Designing a minibinder against a Brevundimonas endonuclease domain-containing protein

The target is an endonuclease domain-containing protein from Brevundimonas, possibly just one domain of it: MSLPEVLLWGCLRRGGLQGLKFRRQHAIGSYILDFYCASARLAVEVDGEFHGDADQARHDLVRTHWLSEQGIQVLRIAARDVLDEKTRPDVLDAIVHAAAPSTPPGSPSPTNGGG

The starting design is a helical minibinder of 92 residues: MERVRRRFEELVEALEEAPFQEVVRRINELFAEAFRELSEEELVELAEELIRESERRLPKRRVRALLITMAPGRYRPFFAEALRRRRRRRAQ

Predicted structure:
């Protein structure tokens, strides 16, 4: 695991982030997810610098769409935001928000996530 | 251009009530369409406008959480530049 992944795992392990239970290196389909919370159906992935590679961006969209078809949301986190103590709390907040049930007032049918 | 503006306005109207996951998805859809039609400068301006409208409607923590989701993505350069411009304006 990279240093940012080690630091993030330190925050996530043993329910350390609001009791959310994450697993590392969760395999699903042809993919391996960095961190996966089954109760929230949320994958969290630490990503390096984006370099404008159109093929990589396309592959990431395909992967995210496929996981969405499985009911799994992917949250990508920049490695620098995990490494920086000033932004790390914002990373944790994003994870908490993404793990929260989709419960806005008057929320429509289960197909709410369809594009 | 018209579709981009419509998507933007609908997103802003939904910022407070839509689930976090839906807002993130809509931002990506907006920028995917905008990327096809707008110049790089216009994309930066769109990102700056979105940040501004989000700050008016959402708690600071939620705005920062949304920005975290944009940092690793394809549209990062536009949000990064928008944030840089915003920091300069706030320092004044």
């Amino acid at each position: 695991m990279s240093l940012p992944e080690v630091l993030l795992w330190g925050c996530l392990r043993r329910g350390g982030l609001q009791g959310l239970k994450f697993r590392r290196q969760h395999a699903i389909g042809s993919y391996i997810l960095d961190f996966y919370c089954a109760s929230a159906r949320l994958a969290v992935e630490v990503d390096g610098e984006f370099h404008g590679d159109a093929d990589q961006a396309r592959h990431d969209l395909v992967r995210t769409h496929w996981l969405s078809e499985q009911g799994i949301q992917v949250l990508r986190i920049a490695a620098r935001d995990v490494l920086d103590e000033k932004t790390r709390p914002d990373v944790l907040d994003a994870i908490v928000h993404a793990a929260a049930p989709s419960t806005p007032p008057g929320s429509p049918s289960p197909t709410n996530g369809g594009g | 251009m018209e579709r981009v503006r419509r998507r933007f306005e609908e997103l802003v109207e939904a910022l407070e009530e839509a689930p976090f996951q839906e807002v993130v998805r809509r931002i990506n859809e907006l920028f995917a369409e905008a990327f096809r039609e707008l110049s790089e400068e216009e994309l930066v301006e769109l990102a700056e406008e979105l940040i501004r409208e989000s700050e008016r409607r959402l708690p600071k923590r939620r705005v920062r959480a949304l920005l975290i989701t944009m940092a690793p993505g394809r549209y990062r350069p536009f949000f990064a530049e928008a944030l840089r411009r915003r920091r300069r304006r706030r320092a004044q």

The site on the target combines a strand, running from Q73 to A78, with a helical surface that carries D90, V91, D93, A94, H97 and A98. R80 and D81 lie just beyond the strand, and S102 sits in a loop after the helical stretch. The surface therefore mixes nonpolar side chains with several acidic ones.

The binder's helix 4 lies across this site, presenting R61, R64, A65, I68 and T69. Binder P72, in the following loop, meets the target strand, while binder P19, F20 and Q21, around the start of helix 2, reach toward target H97, A98 and S102. All structures here are computed, and each outcome reflects a prediction about the interface rather than a measured affinity. Every mutant is made from the working design, meaning the best one so far, and compared with it. Edits always refer to binder residues.

1. R64Y lowers predicted affinity sharply. Binder R64, on helix 4, lies against target D90 and forms a salt bridge with it. Tyrosine is also large and can donate a hydrogen bond, but it has no positive charge and is less flexible. The mutant cannot be placed reliably on the target, so its new contacts are unknown. Losing the charge pair is a likely cause, and the starting sequence remains the working design.

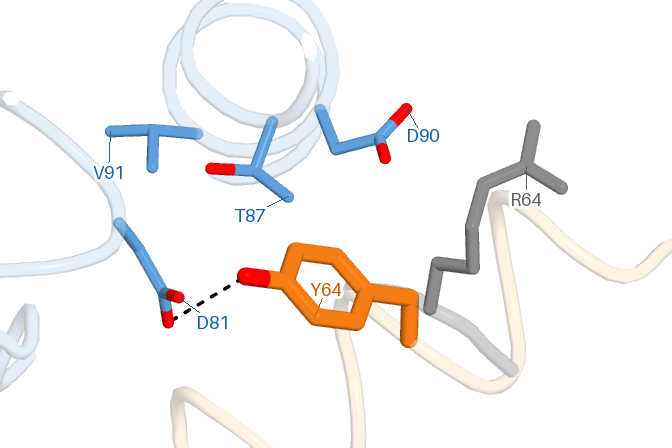
R64Y near target D81, T87, D90 and V91, with the old side chain in gray, the new one in orange and target residues in blue. In every panel, a dashed line is a polar contact in that particular model; the discussion ignores those that don't recur across predictions.

2. With G73S, predicted affinity is higher. Position 73 is in the binder loop after helix 4, and neither glycine nor serine makes a consistent contact with the target, so the contacts do not explain the gain. Serine allows fewer backbone conformations than glycine and may steady the loop that carries binder P72. G73S is carried forward.

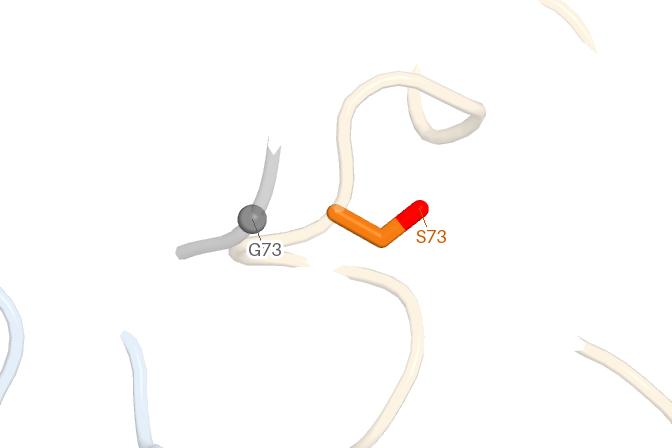
G73S, with no target residue near enough to be drawn.

3. R62Y gives a much lower predicted affinity. Binder R62, on helix 4, rests against target H97 in the working design, without a salt bridge. An aromatic ring is a chemically reasonable neighbor for histidine, yet this mutant has no dependable binding mode. The contacts offer no clear reason for a drop of this size in this sequence, and the edit is set aside.

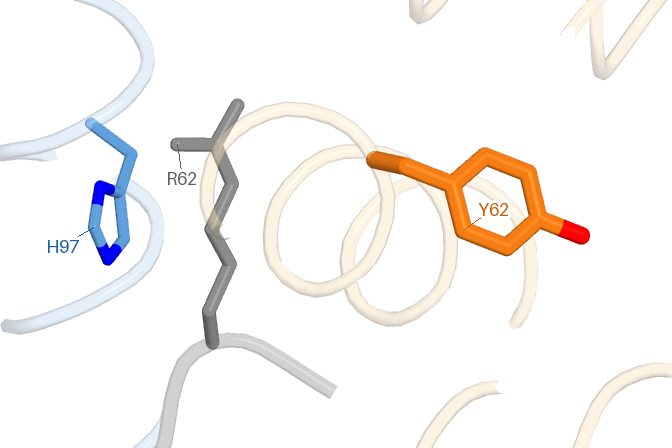
R62Y beside target H97, with the mutant superimposed on the working design's pose.

4. Q21F leaves predicted affinity essentially unchanged. Binder Q21, on helix 2, touches target Q73 and A98 and hydrogen-bonds to the backbone of A98. Phenylalanine keeps both neighbors and extends along the target strand to V74 and L75, but it cannot make the hydrogen bond. The added nonpolar contact may roughly offset the lost polar one. The working design keeps Q21.

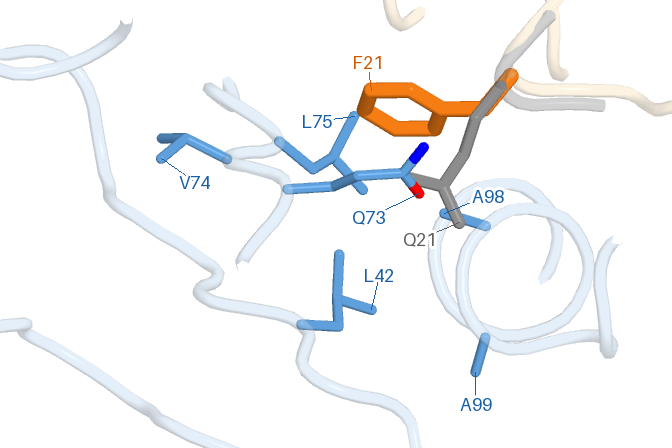
Q21F among target L42, Q73, V74, L75, A98 and A99.

5. Predicted affinity falls steeply with I68M. Binder I68 sits in the middle of the interface, where helix 4 meets target D81, D90, V91 and A94. Methionine is similarly hydrophobic, but it is longer, unbranched and more flexible, and the model no longer settles on a trustworthy complex. This suggests that the shape of isoleucine matters as well as its hydrophobicity. I68 stays.

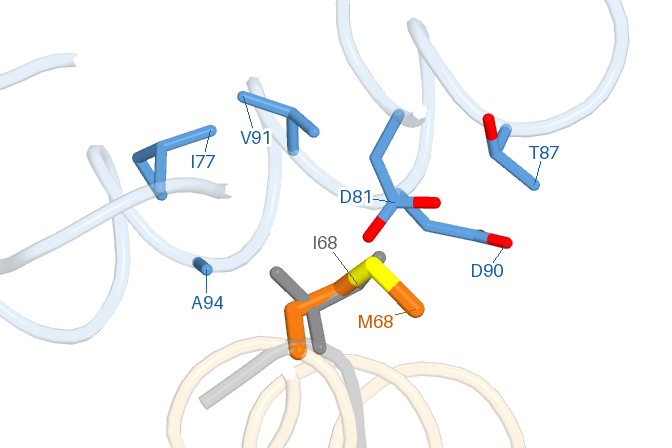
I68M surrounded by target I77, D81, T87, D90, V91 and A94.

6. R61Y also brings a large drop in predicted affinity. Binder R61 forms a salt bridge from helix 4 to target D93, roughly a helical turn along from the D90 that binder R64 engages. A neutral tyrosine cannot replace that charge pair, and the mutant's position on the target becomes uncertain. Both arginines may be needed to hold the binder helix in register with these aspartates. The edit is discarded.

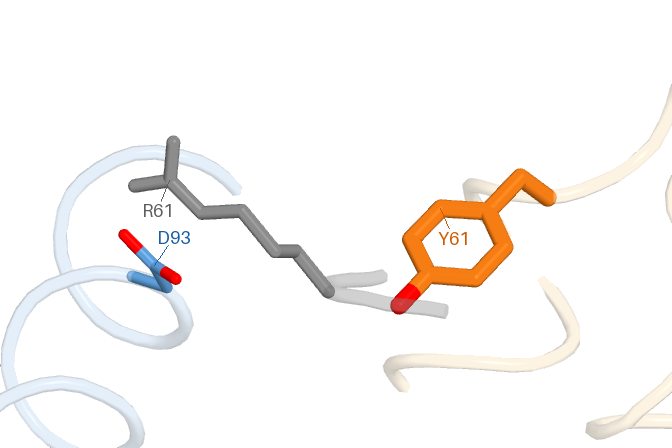
R61Y next to target D93, with the mutant overlaid on the working design's pose.

7. For R64G, predicted affinity is far lower. Glycine removes the whole side chain that lay against target D90 and paired with its charge, and it tends to destabilize a helix as well. No reliable arrangement of the complex emerges. Since a bulky replacement and a minimal one both fare badly, the simplest inference is that this position needs the charge and reach of arginine. R64 is retained.

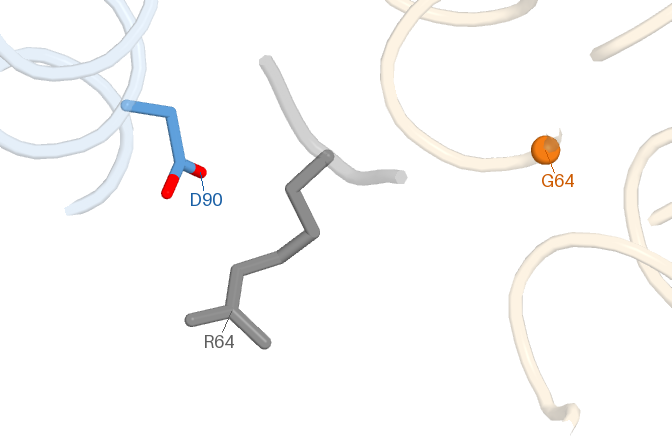
R64G opposite target D90, with the mutant placed in the working design's pose.

8. R62E reduces predicted affinity by a wide margin. The edit replaces the arginine lying against target H97 with a shorter, negatively charged side chain, and the resulting complex is too uncertain for its contacts to be read. An added acid may be unfavorable on a binder helix that faces target D90 and D93, although no specific repulsion is established. The working design is unchanged.

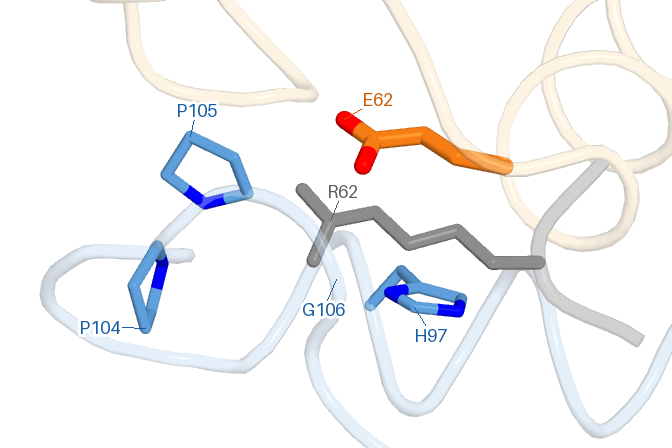
R62E with target H97, P104, P105 and G106.

9. I68Y leads to much lower predicted affinity. Tyrosine brings a broad, rigid ring and a polar hydroxyl to the spot where isoleucine fits against target D81, D90, V91 and A94. As with methionine, the mutant finds no convincing placement. Both replacements reach farther than isoleucine, so the space here probably suits a compact, branched side chain. The edit is dropped.

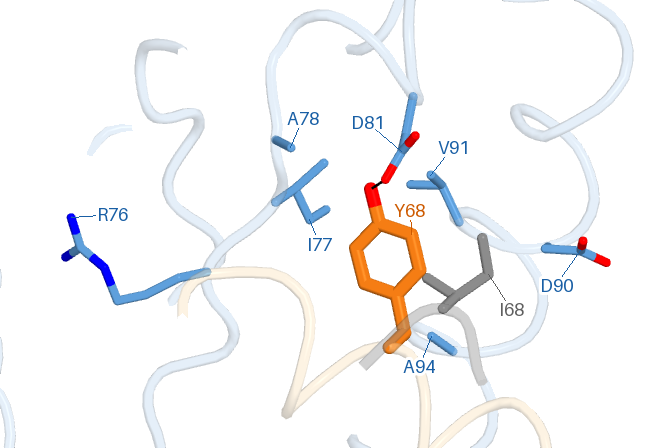
I68Y amid target R76, I77, A78, D81, D90, V91 and A94.

10. A71G raises predicted affinity. Binder A71, at the end of helix 4, only grazes target A78 and D81, and glycine does the same. The new contacts appear elsewhere: binder I68 now reaches target T87, and binder R76, on helix 5, forms a salt bridge with target D81. Removing the methyl group, or freeing the backbone where the helix ends, may let the neighboring parts settle more favorably. A71G joins G73S in the working design.

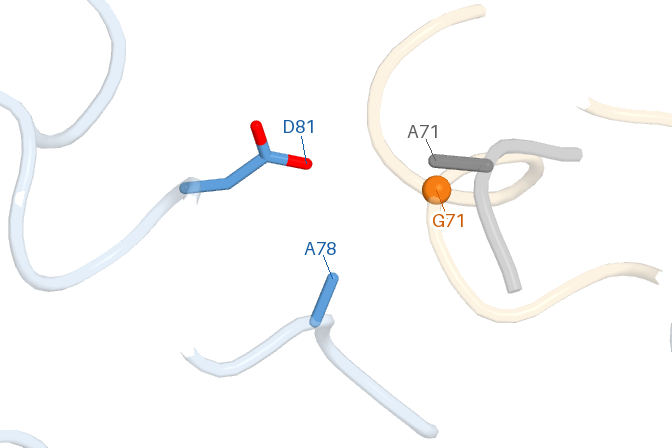
A71G beside target A78 and D81.

11. With P72G, predicted affinity is much lower. In the working design, this binder loop proline lies against target D47, R76, I77 and A78, all strand residues. Glycine offers neither the nonpolar ring nor the backbone restraint, and the binding mode becomes unreliable. Either loss could be responsible, and the benefit of glycine at the preceding position evidently does not extend to this one. P72 is kept.

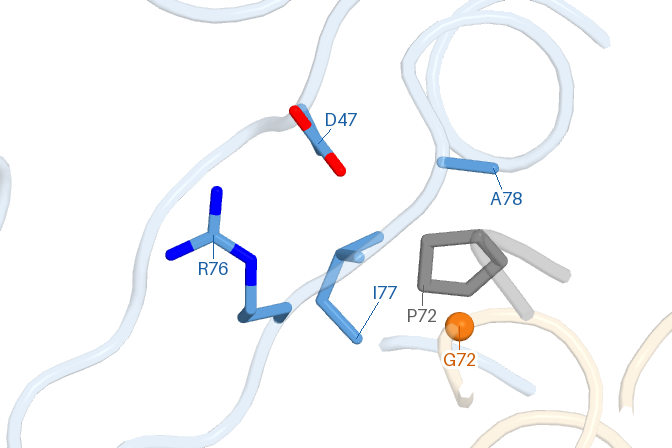
P72G facing target D47, R76, I77 and A78.

12. F79L causes a large fall in predicted affinity. Neither phenylalanine nor leucine at this helix 5 position has a lasting contact with the target. Elsewhere, binder I68 exchanges its contact with target T87 for one with A94, and binder P19 picks up target S102. These modest changes do not readily account for the size of the loss. The phenylalanine may support the binder's own core and thereby the placement of helix 4. The edit is not adopted.

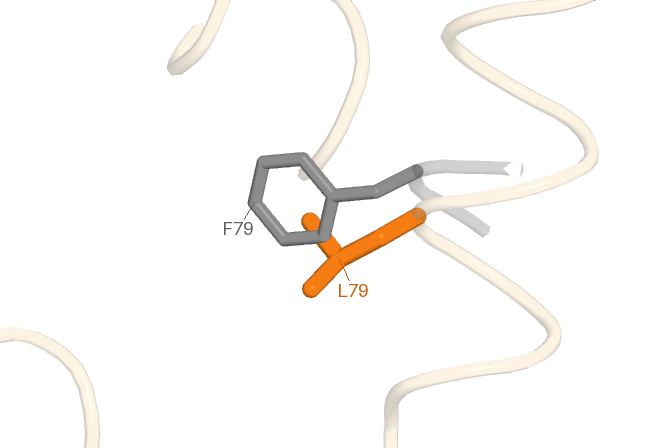
F79L, which has no target residue within drawing distance.

13. Predicted affinity is far lower for T69A. Binder T69, on helix 4, sits against L75 of the target strand, whereas the smaller alanine only brushes target L75 and R76. The binder also shifts on the target: its A65 trades target D93 for H97, and its I68 trades target T87 for A94. Threonine's branched side chain seems to act as a prop that sets how the helix lies. T69 remains.

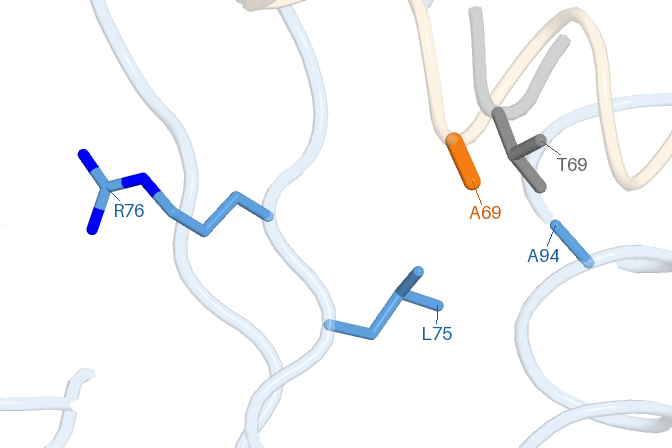
T69A near target L75, R76 and A94.

14. R62Y, made this time in the design containing A71G, gives higher predicted affinity. Tyrosine lies against target H97, as arginine does, and binder P19 gains a contact with target S102. Favorable contact between the tyrosine and histidine rings is a plausible contribution. However, the same edit gives a large loss in mutant 3, and the two sequences differ only by A71G. The glycine may permit a fit that accommodates the ring, though the contacts do not establish this and some of the contrast could be variability in the prediction. R62Y is carried forward.

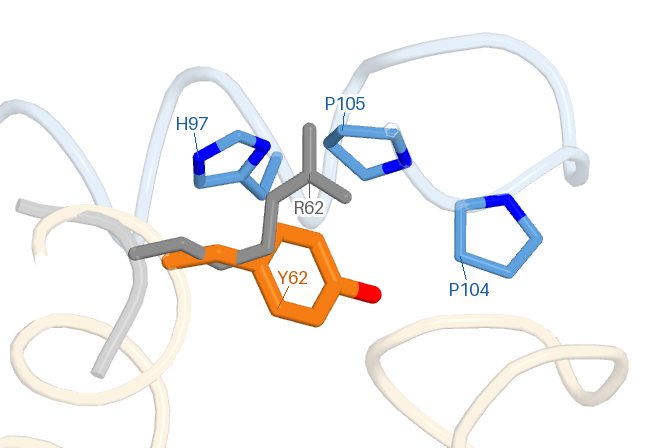
R62Y with target H97, P104 and P105.

15. E17T makes no appreciable difference to predicted affinity. Position 17 lies in the binder loop before helix 2, and neither side chain engages the target consistently. Removing a negative charge here apparently matters little, as would be expected for a residue outside the contact surface. The working design keeps E17.

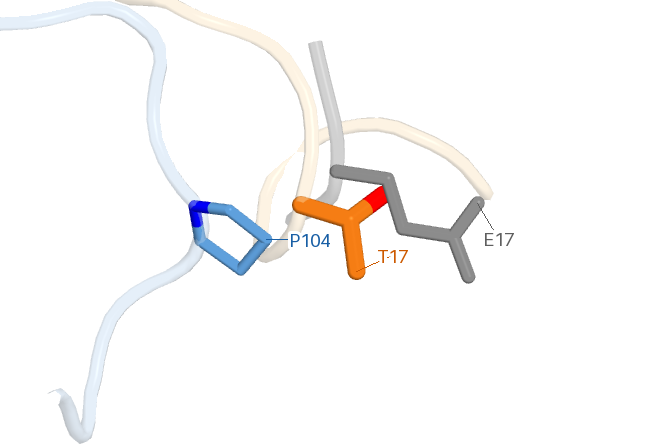
E17T in the vicinity of target P104.

16. After R74M, predicted affinity is about the same. Binder R74, in the loop between helices 4 and 5, touches target F50, itself a loop residue. Methionine does not maintain this contact or establish another. Arginine can interact favorably with an aromatic ring, but this peripheral pairing seems to contribute little. The edit is not carried forward.

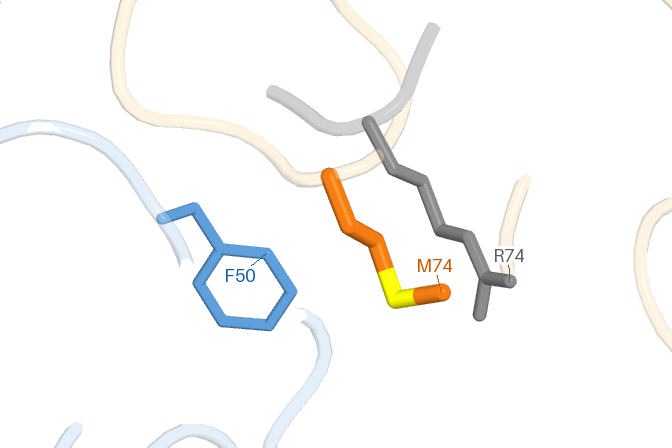
R74M beside target F50.

The best design overall is mutant 14, which combines R62Y, A71G and G73S. Its predicted affinity is much higher than that of the starting design, and its interface is modelled with confidence.

Its sequence is: MERVRRRFEELVEALEEAPFQEVVRRINELFAEAFRELSEEELVELAEELIRESERRLPKRYVRALLITMGPSRYRPFFAEALRRRRRRRAQ

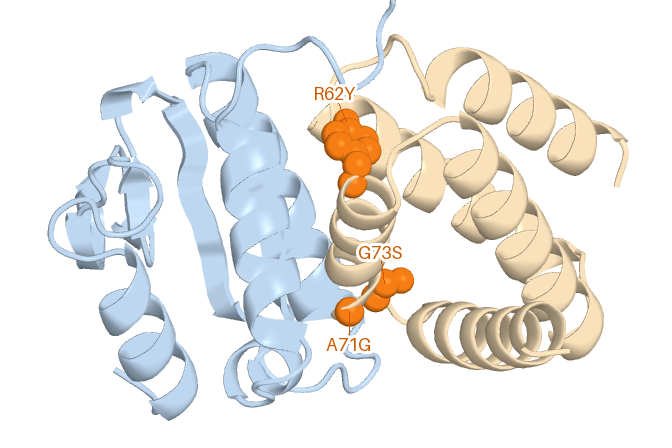
The whole final complex, with the target in pale blue, the binder in pale orange and side chains that differ from the start as orange spheres.

For this target, the predictions favor a binder helix that pairs long, positive side chains with the exposed aspartates: binder R61 with target D93, and binder R64 with target D90. Further along, they favor a compact, branched isoleucine at binder position 68 against target D81, T87, D90 and V91, enough bulk at binder T69 to meet target L75, and a proline at binder position 72 against the target strand from R76 to A78. Binder A65 and F20 cover the area around target A94 but are untested.

Around that core, the predictions favor glycine at binder position 71, which accompanies a salt bridge from binder R76 to target D81, and serine at 73, although it makes no regular target contact. Tyrosine at binder position 62 suits target H97, but is favored only with G71 present. Binder positions 17, 21 and 74 tolerate the substitutions tried without a predicted gain.

The changes to avoid, by these predictions, are giving up either arginine on the aspartate pair, putting an acid at binder position 62, putting a longer or bulkier side chain at 68, and trimming T69 or P72. Binder F79 is also best left alone, even though its contribution appears to be indirect.